The target is the PAZ domain of protein argonaute 16 from rice (Oryza sativa subsp. japonica).

Target sequence: PVFDFLLTNQNVRDIRDIDWPRAKKMLKNLRVKAIHNNMEFKIIGLSDEPCSRQTFPMKVRNGSSEGETVEITVQEYFKSKQVDLTMPYLPCLDVGKPKRPNYVPIELCHMVS

Starting minibinder: HRHPSRRERQRERIRREYIRKLRRVLREARASGGPSAAQRREIARLKRLIEIFKNDPQFDADQ

This is the structural model for those sequences.
Amino acid sequence: PVFDFLLTNQNVRDIRDIDWPRAKKMLKNLRVKAIHNNMEFKIIGLSDEPCSRQTFPMKVRNGSSEGETVEITVQEYFKSKQVDLTMPYLPCLDVGKPKRPNYVPIELCHMVS
Amino acid sequence: HRHPSRRERQRERIRREYIRKLRRVLREARASGGPSAAQRREIARLKRLIEIFKNDPQFDADQ
């Protein structure tokens, strides 16, 4: 789990004691597996807001035409996928691309080699 | 006789939660003499989500 990696790396026992600027630097370019979809990603950063407030433009598909988007928080999105976050107050991993952020809650990610 | 699936029940619960949030924002806006710009954006967002969750939402798997 990514949380265990962070606690060990910073030699702390409580996630509330994590230095997030240092965590961002340590996590950047590492690979994780998101347990909700079993996909592997490379971390490019952290979200600016916690999962409960960080929004993204979710595409709403309407057939073959260019889809509409709606702003939704990361927490709301995972709730729609039947995943209730236990630590929505923490930042998300950004595992996307420079043009297209892809936020995944840290609690759903495991380190990959 | 068709029973709603677990997915349909969860979708309806989520939609009802958005309706409750919308009602709360509208009450707050009325109490303060009209919606702020931030409240207007939140109202529009909630109305869209309520509509999207009427049916099984189809959204991009990358988020």

Every structure and binding outcome here is a computed prediction, with no measurements behind it.

## Trial 1: Gln10Asn and Phe59Tyr

The binder's Gln10, in helix 1, only grazes target Lys79 and Gln82, while its loop residue Phe59 rests against target Met58 and Lys81. Gln10Asn with Phe59Tyr is predicted to favor binding, so this variant becomes the parent, the design that further mutations build on.

Asn10 hydrogen-bonds to the backbone of target Lys79, and Tyr59 to target Ser80. Either new bond could explain the gain.

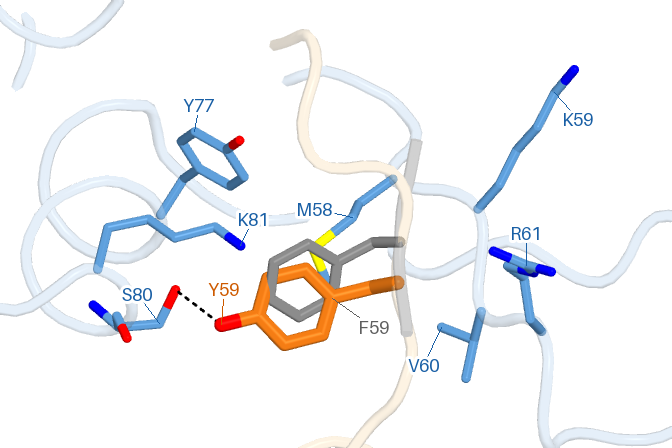
Phe59Tyr, with the old side chain in gray, the new one in orange, and target residues including Met58, Ser80 and Lys81 in blue. The close-ups each come from a single predicted structure, whose polar contacts are dashed; some don't hold up in repeat predictions, and the text doesn't count them.

## Trial 2: Tyr18Asn and Tyr59Gln

The binder's Tyr18, in helix 1, lies against target Glu76, and its Tyr59 meets target Met58 and Ser80. When Tyr18Asn and Tyr59Gln are applied, binding is expected to weaken. The parent stays.

The binder settles in a different orientation, with Asn18 reaching target Val70 and the Glu71 backbone, and Gln59 finding no lasting partner. Small amides may not replace the packing surface of two rings.

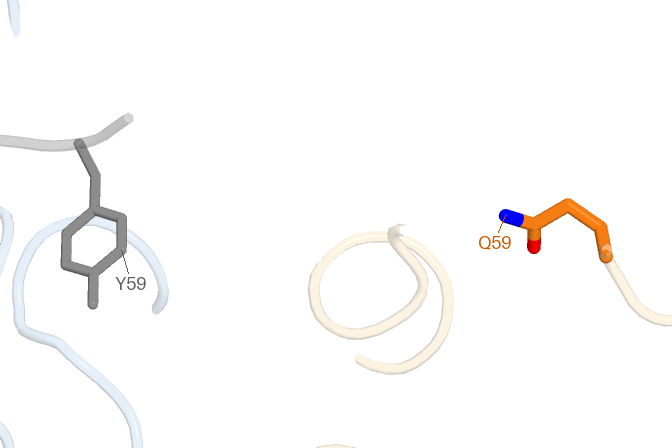
Tyr59Gln, with the parent overlaid on the new pose and no target residue near enough to show.

## Trial 3: Tyr18Leu and Tyr59Phe

The same tyrosines, next to target Glu76 and Ser80 respectively, now become leucine and phenylalanine. This variant's predicted grip is tighter than before, and both mutations carry forward.

Leu18 keeps the contact with target Glu76, while Phe59 merely brushes target Arg61 and Lys81. In helix 2, binder Leu49 and Phe53 both gain contact with target Ile72. That hydrophobic packing may outweigh the lost hydrogen bond.

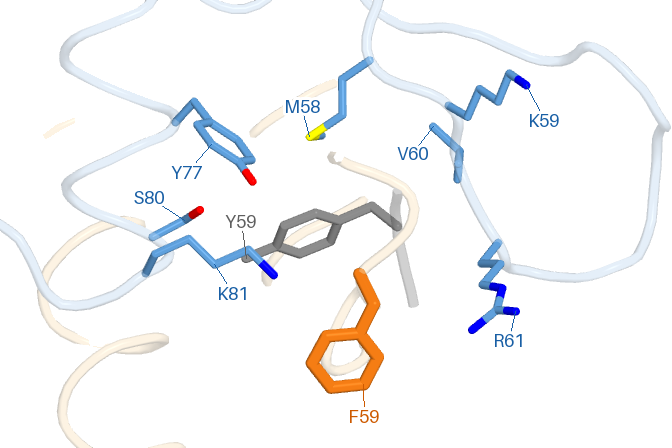
Tyr59Phe among target residues including Met58, Arg61, Ser80 and Lys81.

## Trial 4: Arg13Lys and Lys21His

Along helix 1, Arg13 touches target Lys79 and forms a salt bridge with target Asp84, while Lys21 pairs with target Glu76. If Arg13Lys and Lys21His were made, predicted binding would be about the same. Neither is kept.

Lys13 preserves its salt bridge, but His21 hardly reaches Glu76. New contacts from the binder's loop to target Arg61, Ile72 and Tyr77 may compensate.

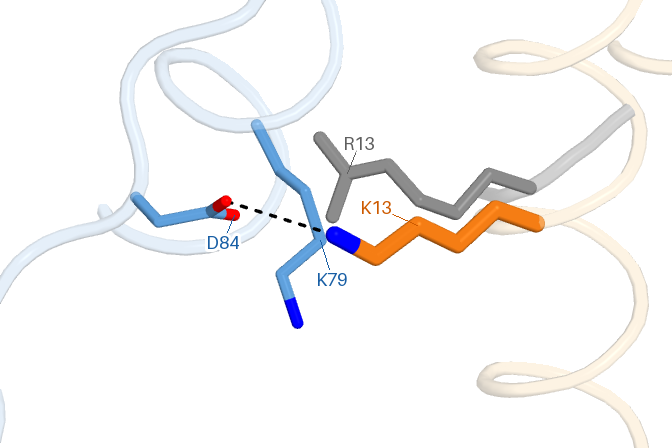
Arg13Lys beside target Lys79 and Asp84.

## Trial 5: Asn10Leu and Arg13Thr

In the parent, Asn10 hydrogen-bonds to the target backbone at Lys79 and Ser80, and Arg13 pairs with target Asp84. Adding Asn10Leu and Arg13Thr is expected to make binding weaker, so both are dropped.

Leu10 still touches target Gln82, but its side chain cannot hydrogen-bond, and the short, neutral Thr13 offers no salt bridge. Losing these polar links is the likely cost.

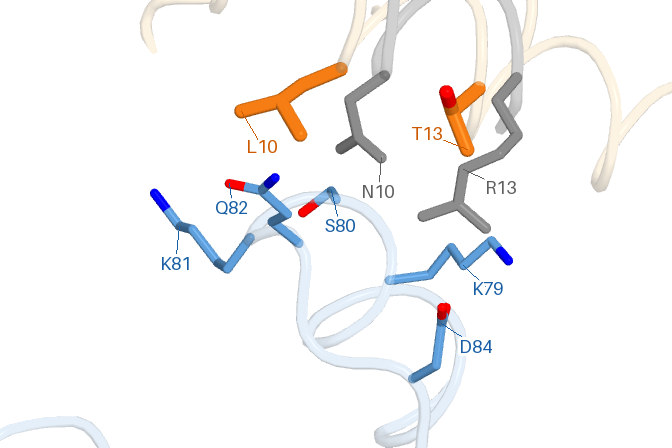
Asn10Leu and Arg13Thr near target Lys79, Ser80, Gln82 and Asp84.

## Trial 6: Glu17Asn and Ala61Trp

Glu17, in binder helix 1, skims target Lys79. In the loop, Ala61 sits against target Met58 and Tyr77, bonding to the latter through its own backbone. Glu17Asn with Ala61Trp is computed to be roughly neutral for binding, and the parent stands.

Asn17 leans on target Lys79, bulky Trp61 lies on target Met39 instead, and binder Asp62 pairs with target Arg100. The loop seems to trade one set of contacts for a comparable one.

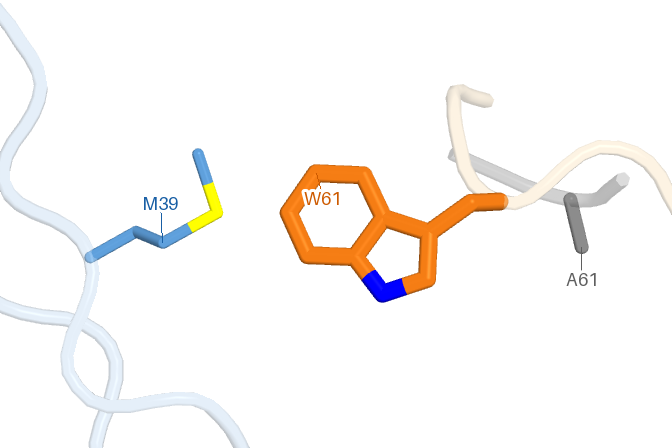
Ala61Trp beside target Met39, with the parent overlaid on the new pose.

## Trial 7: Arg7Ser and Arg45Thr

Arg7, in helix 1, has only a glancing contact with target Gln82. Arg45, in helix 2, bonds to the backbone of target Glu71 and forms a salt bridge with target Glu76. With Arg7Ser and Arg45Thr applied, predicted binding weakens sharply, and both are discarded.

The binder can no longer be placed reliably. Threonine lacks arginine's reach and charge, making position 45 the likelier cause, although neither mutation is tested alone.

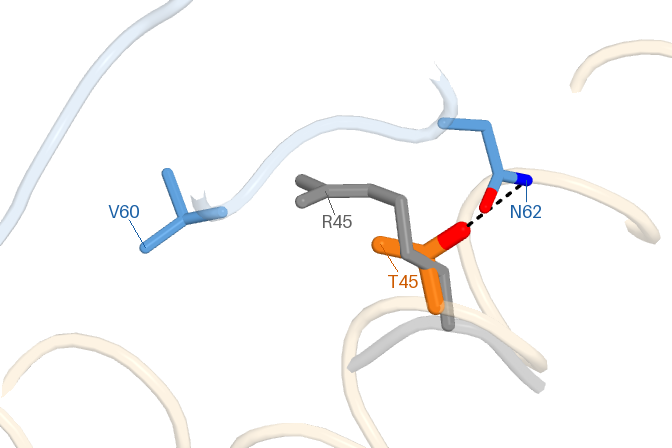
Arg45Thr near target Val60 and Asn62, with the parent superimposed on the new pose.

## Trial 8: Asn10Gln and Arg15His

Asn10Gln lengthens the side chain that bonds to the target backbone at Lys79 and Ser80. Arg15His changes a helix 1 residue with no consistent target contact. The variant's modelled grip is probably looser than before, and the parent is retained.

Gln10 touches target Gln82 without those backbone bonds, His15 remains unengaged, and binder Arg6 lets go of Gln82. The extra methylene may position the amide less well.

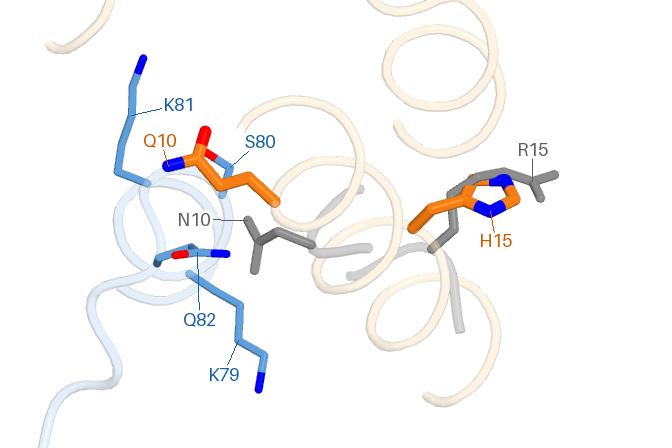
Asn10Gln and Arg15His, with target Lys79 through Gln82.

## Trial 9: Arg7Tyr and Leu49Tyr

The binder's Arg7 lies just within reach of target Gln82, while its Leu49, in helix 2, nestles against target Val70 and Ile72. If both became tyrosine, binding would be badly compromised, according to the prediction. Neither mutation survives.

No dependable arrangement emerges, so there are no new contacts to interpret. One possibility is that tyrosine is too large for the hydrophobic spot that Leu49 fills.

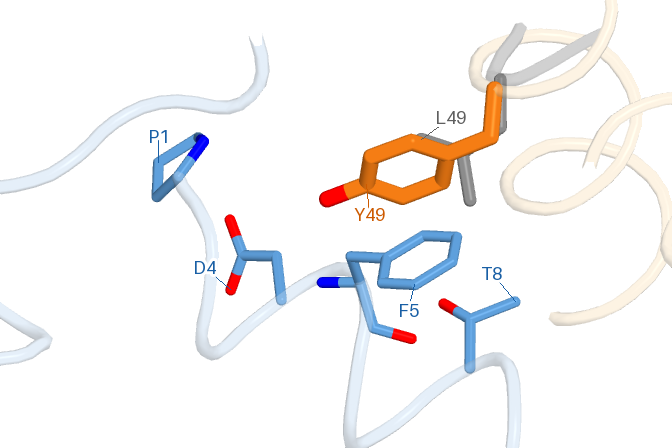
Leu49Tyr near target Pro1, Asp4, Phe5 and Thr8, with the parent overlaid on the new pose.

## Trial 10: Asn10Gln and Ile14Val

Asn10 bonds to the target backbone, and one helical turn along, Ile14 contacts target Glu76, Lys79 and Ser80. Adding Asn10Gln and Ile14Val is predicted to make binding weaker, leaving the parent in place.

Gln10 keeps the backbone bond to target Ser80 but not to Lys79, and Val14 touches only Ser80. Together with trial 8, this suggests that asparagine fits position 10 better, though reduced packing at 14 may contribute.

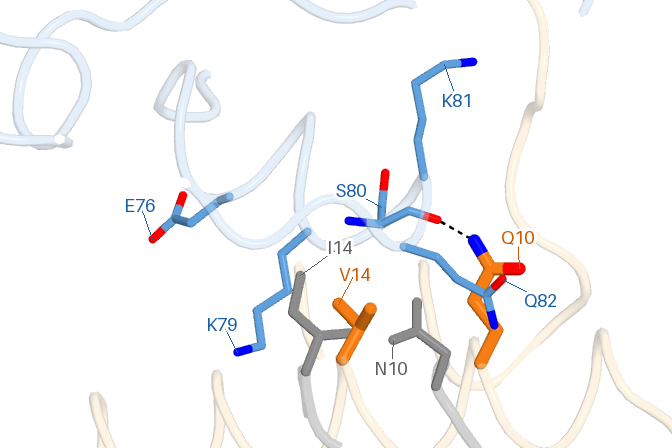
Asn10Gln and Ile14Val facing target Glu76, Lys79, Ser80 and Gln82.

## Trial 11: Arg13Trp and Asp60Glu

The binder's Arg13 pairs with target Asp84, and its loop residue Asp60 lies against target Lys59 and Arg61. Arg13Trp with Asp60Glu is predicted to be highly unfavorable for binding and is set aside.

The modelled complex is too uncertain for its contacts to explain why. Chemically, putting a large neutral ring in place of a salt-bridging arginine is the more drastic change.

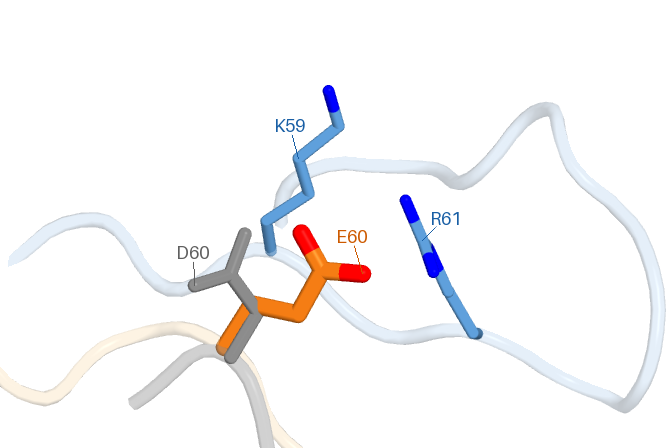
Asp60Glu beside target Lys59 and Arg61.

## Trial 12: Arg6His and Arg48Glu

Arg6, in helix 1, hydrogen-bonds to target Gln82. Arg48, in helix 2, forms a salt bridge with target Glu68 and meets the target's Thr69 backbone and Val70. When Arg6His and Arg48Glu are applied, binding is expected to weaken greatly. The parent is unchanged.

Where this binder would sit is unclear. Reversing the charge at 48 plausibly turns attraction to Glu68 into repulsion, and shortening residue 6 may add to the damage.

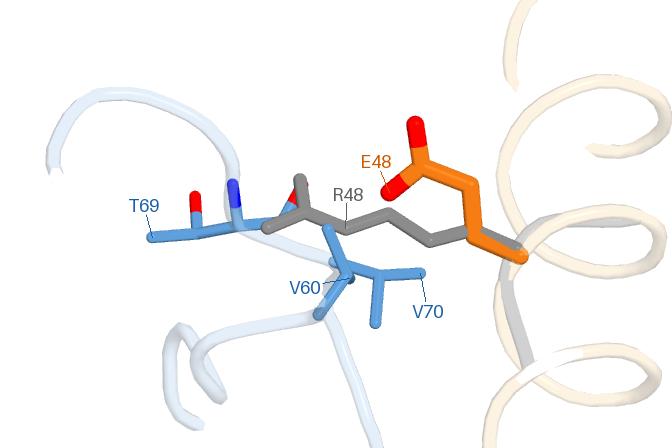
Arg48Glu near target Val60, Thr69 and Val70, with the parent superimposed on the new pose.

## Trial 13: Leu18Phe and Gln58Glu

The binder's Leu18 rests on target Glu76, and its loop residue Gln58 scarcely meets target Arg61. With Leu18Phe and Gln58Glu, the computed grip is tighter than before, making this the new parent.

Phe18 stays on Glu76, Glu58 settles against Arg61 with a hydrogen bond between their backbones, and binder Phe59 now presses on target Lys81. A broader ring or a better-seated loop could be responsible. Glutamate's charge may suit the nearby arginine, though no salt bridge appears between them.

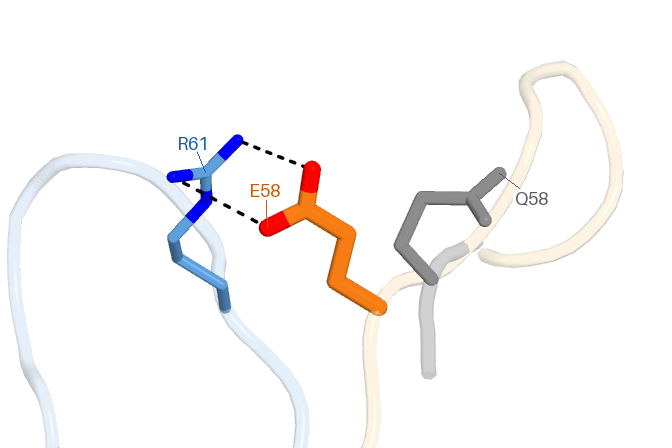
Gln58Glu beside target Arg61.

## Trial 14: Phe18His and Arg48Lys

Binder Phe18 contacts target Glu76, while Arg48 pairs with target Glu68 and lies across target Val70. If Phe18His and Arg48Lys were made, predicted binding would be severely compromised. Neither is adopted.

His18 all but loses Glu76. Lys48 still touches Glu68 and Val70 and bonds to the target's Thr69 backbone, but the salt bridge is gone. Both losses may matter: keeping a ring or a charge does not guarantee keeping its interaction.

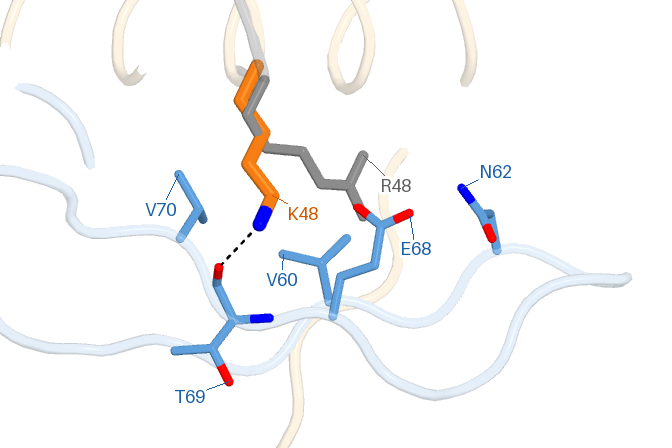
Arg48Lys among target residues including Glu68, Thr69 and Val70.

## Trial 15: Glu17Gln and Asp60Glu

In this parent, Glu17 forms a salt bridge with target Lys79, and Asp60 touches target Lys59. Adding Glu17Gln and Asp60Glu is expected to make binding weaker, so the parent remains.

Gln17 swaps the salt bridge for a hydrogen bond, while Glu60 gains a backbone bond to target Lys59 and a salt bridge with target Arg61. These contacts do not clearly explain the decline, though the charge lost at 17 may count for more than the loop's gains.

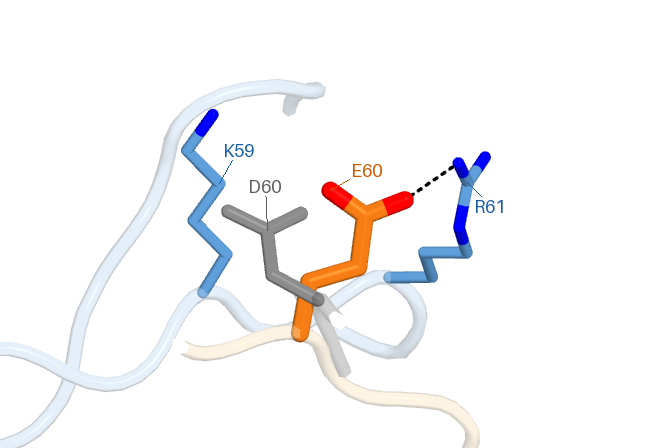
Asp60Glu with target Lys59 and Arg61.

## Trial 16: Ile14Val and Phe59Tyr

The binder's Ile14 now sits against target Lys79, and its Phe59 against target Met58 and Lys81. Ile14Val with Phe59Tyr is predicted to be slightly favorable for binding, and both are kept.

Val14 still reaches Lys79. Tyr59 retains the ring's contacts, adds target Tyr77 and hydrogen-bonds to target Ser80. Losses elsewhere, including binder Leu49's contact with target Ile72, may limit the benefit.

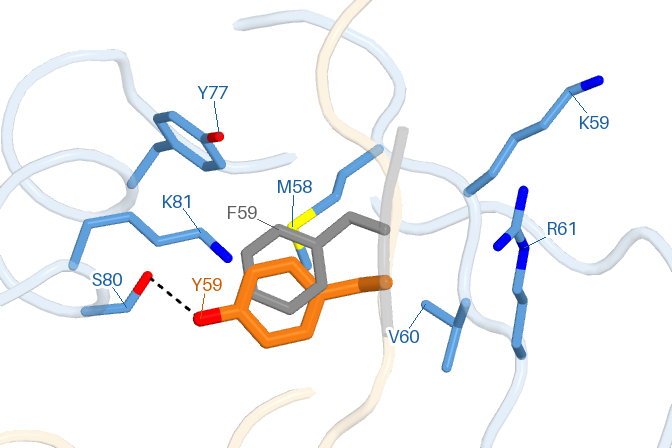
Phe59Tyr among target residues including Met58, Tyr77, Ser80 and Lys81.

## The resulting design

The best design overall comes from trial 16: HRHPSRRERNRERVRREFIRKLRRVLREARASGGPSAAQRREIARLKRLIEIFKNDPEYDADQ

It differs from the start by Gln10Asn, Ile14Val, Tyr18Phe, Gln58Glu and Phe59Tyr. Its predicted binding is far better, and its interface is modelled with confidence.

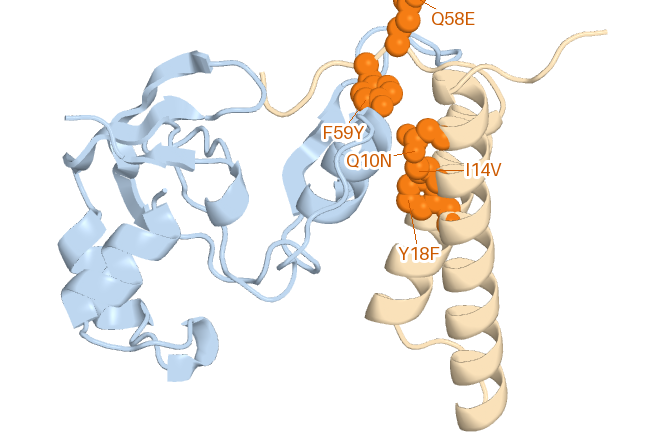
The final complex, with the target in pale blue, the binder in pale orange and side chains that differ from the start as orange spheres.

## What this target wants

Because mutations come in pairs, preferences at single positions are inferences. On binder helix 2, the predictions favor arginines at 45 and 48, facing target Glu76 and Glu68. Beside them, hydrophobic Leu49 and Ile52 cover target Val70, and Phe53 rests on target Ser80.

On helix 1, they favor asparagine at 10 for the target backbone, a positive charge at 13 for target Asp84, and phenylalanine or leucine at 18 against target Glu76. Isoleucine or valine can serve at 14. Binder Arg6, Glu17 and Lys21 add polar links to target Gln82, Lys79 and Glu76 respectively, although the latter two links look less essential, since variants carrying Asn17 or His21 break even.

In the loop, the predictions favor glutamate at 58 beside target Arg61 and an aromatic ring at 59 near target Met58, with no clear verdict between tyrosine and phenylalanine. They argue against replacing Arg45 or Arg48, even with lysine at 48, and against tyrosine at 49, leucine or glutamine at 10, an uncharged residue at 13, or a smaller polar side chain at 18 or 59.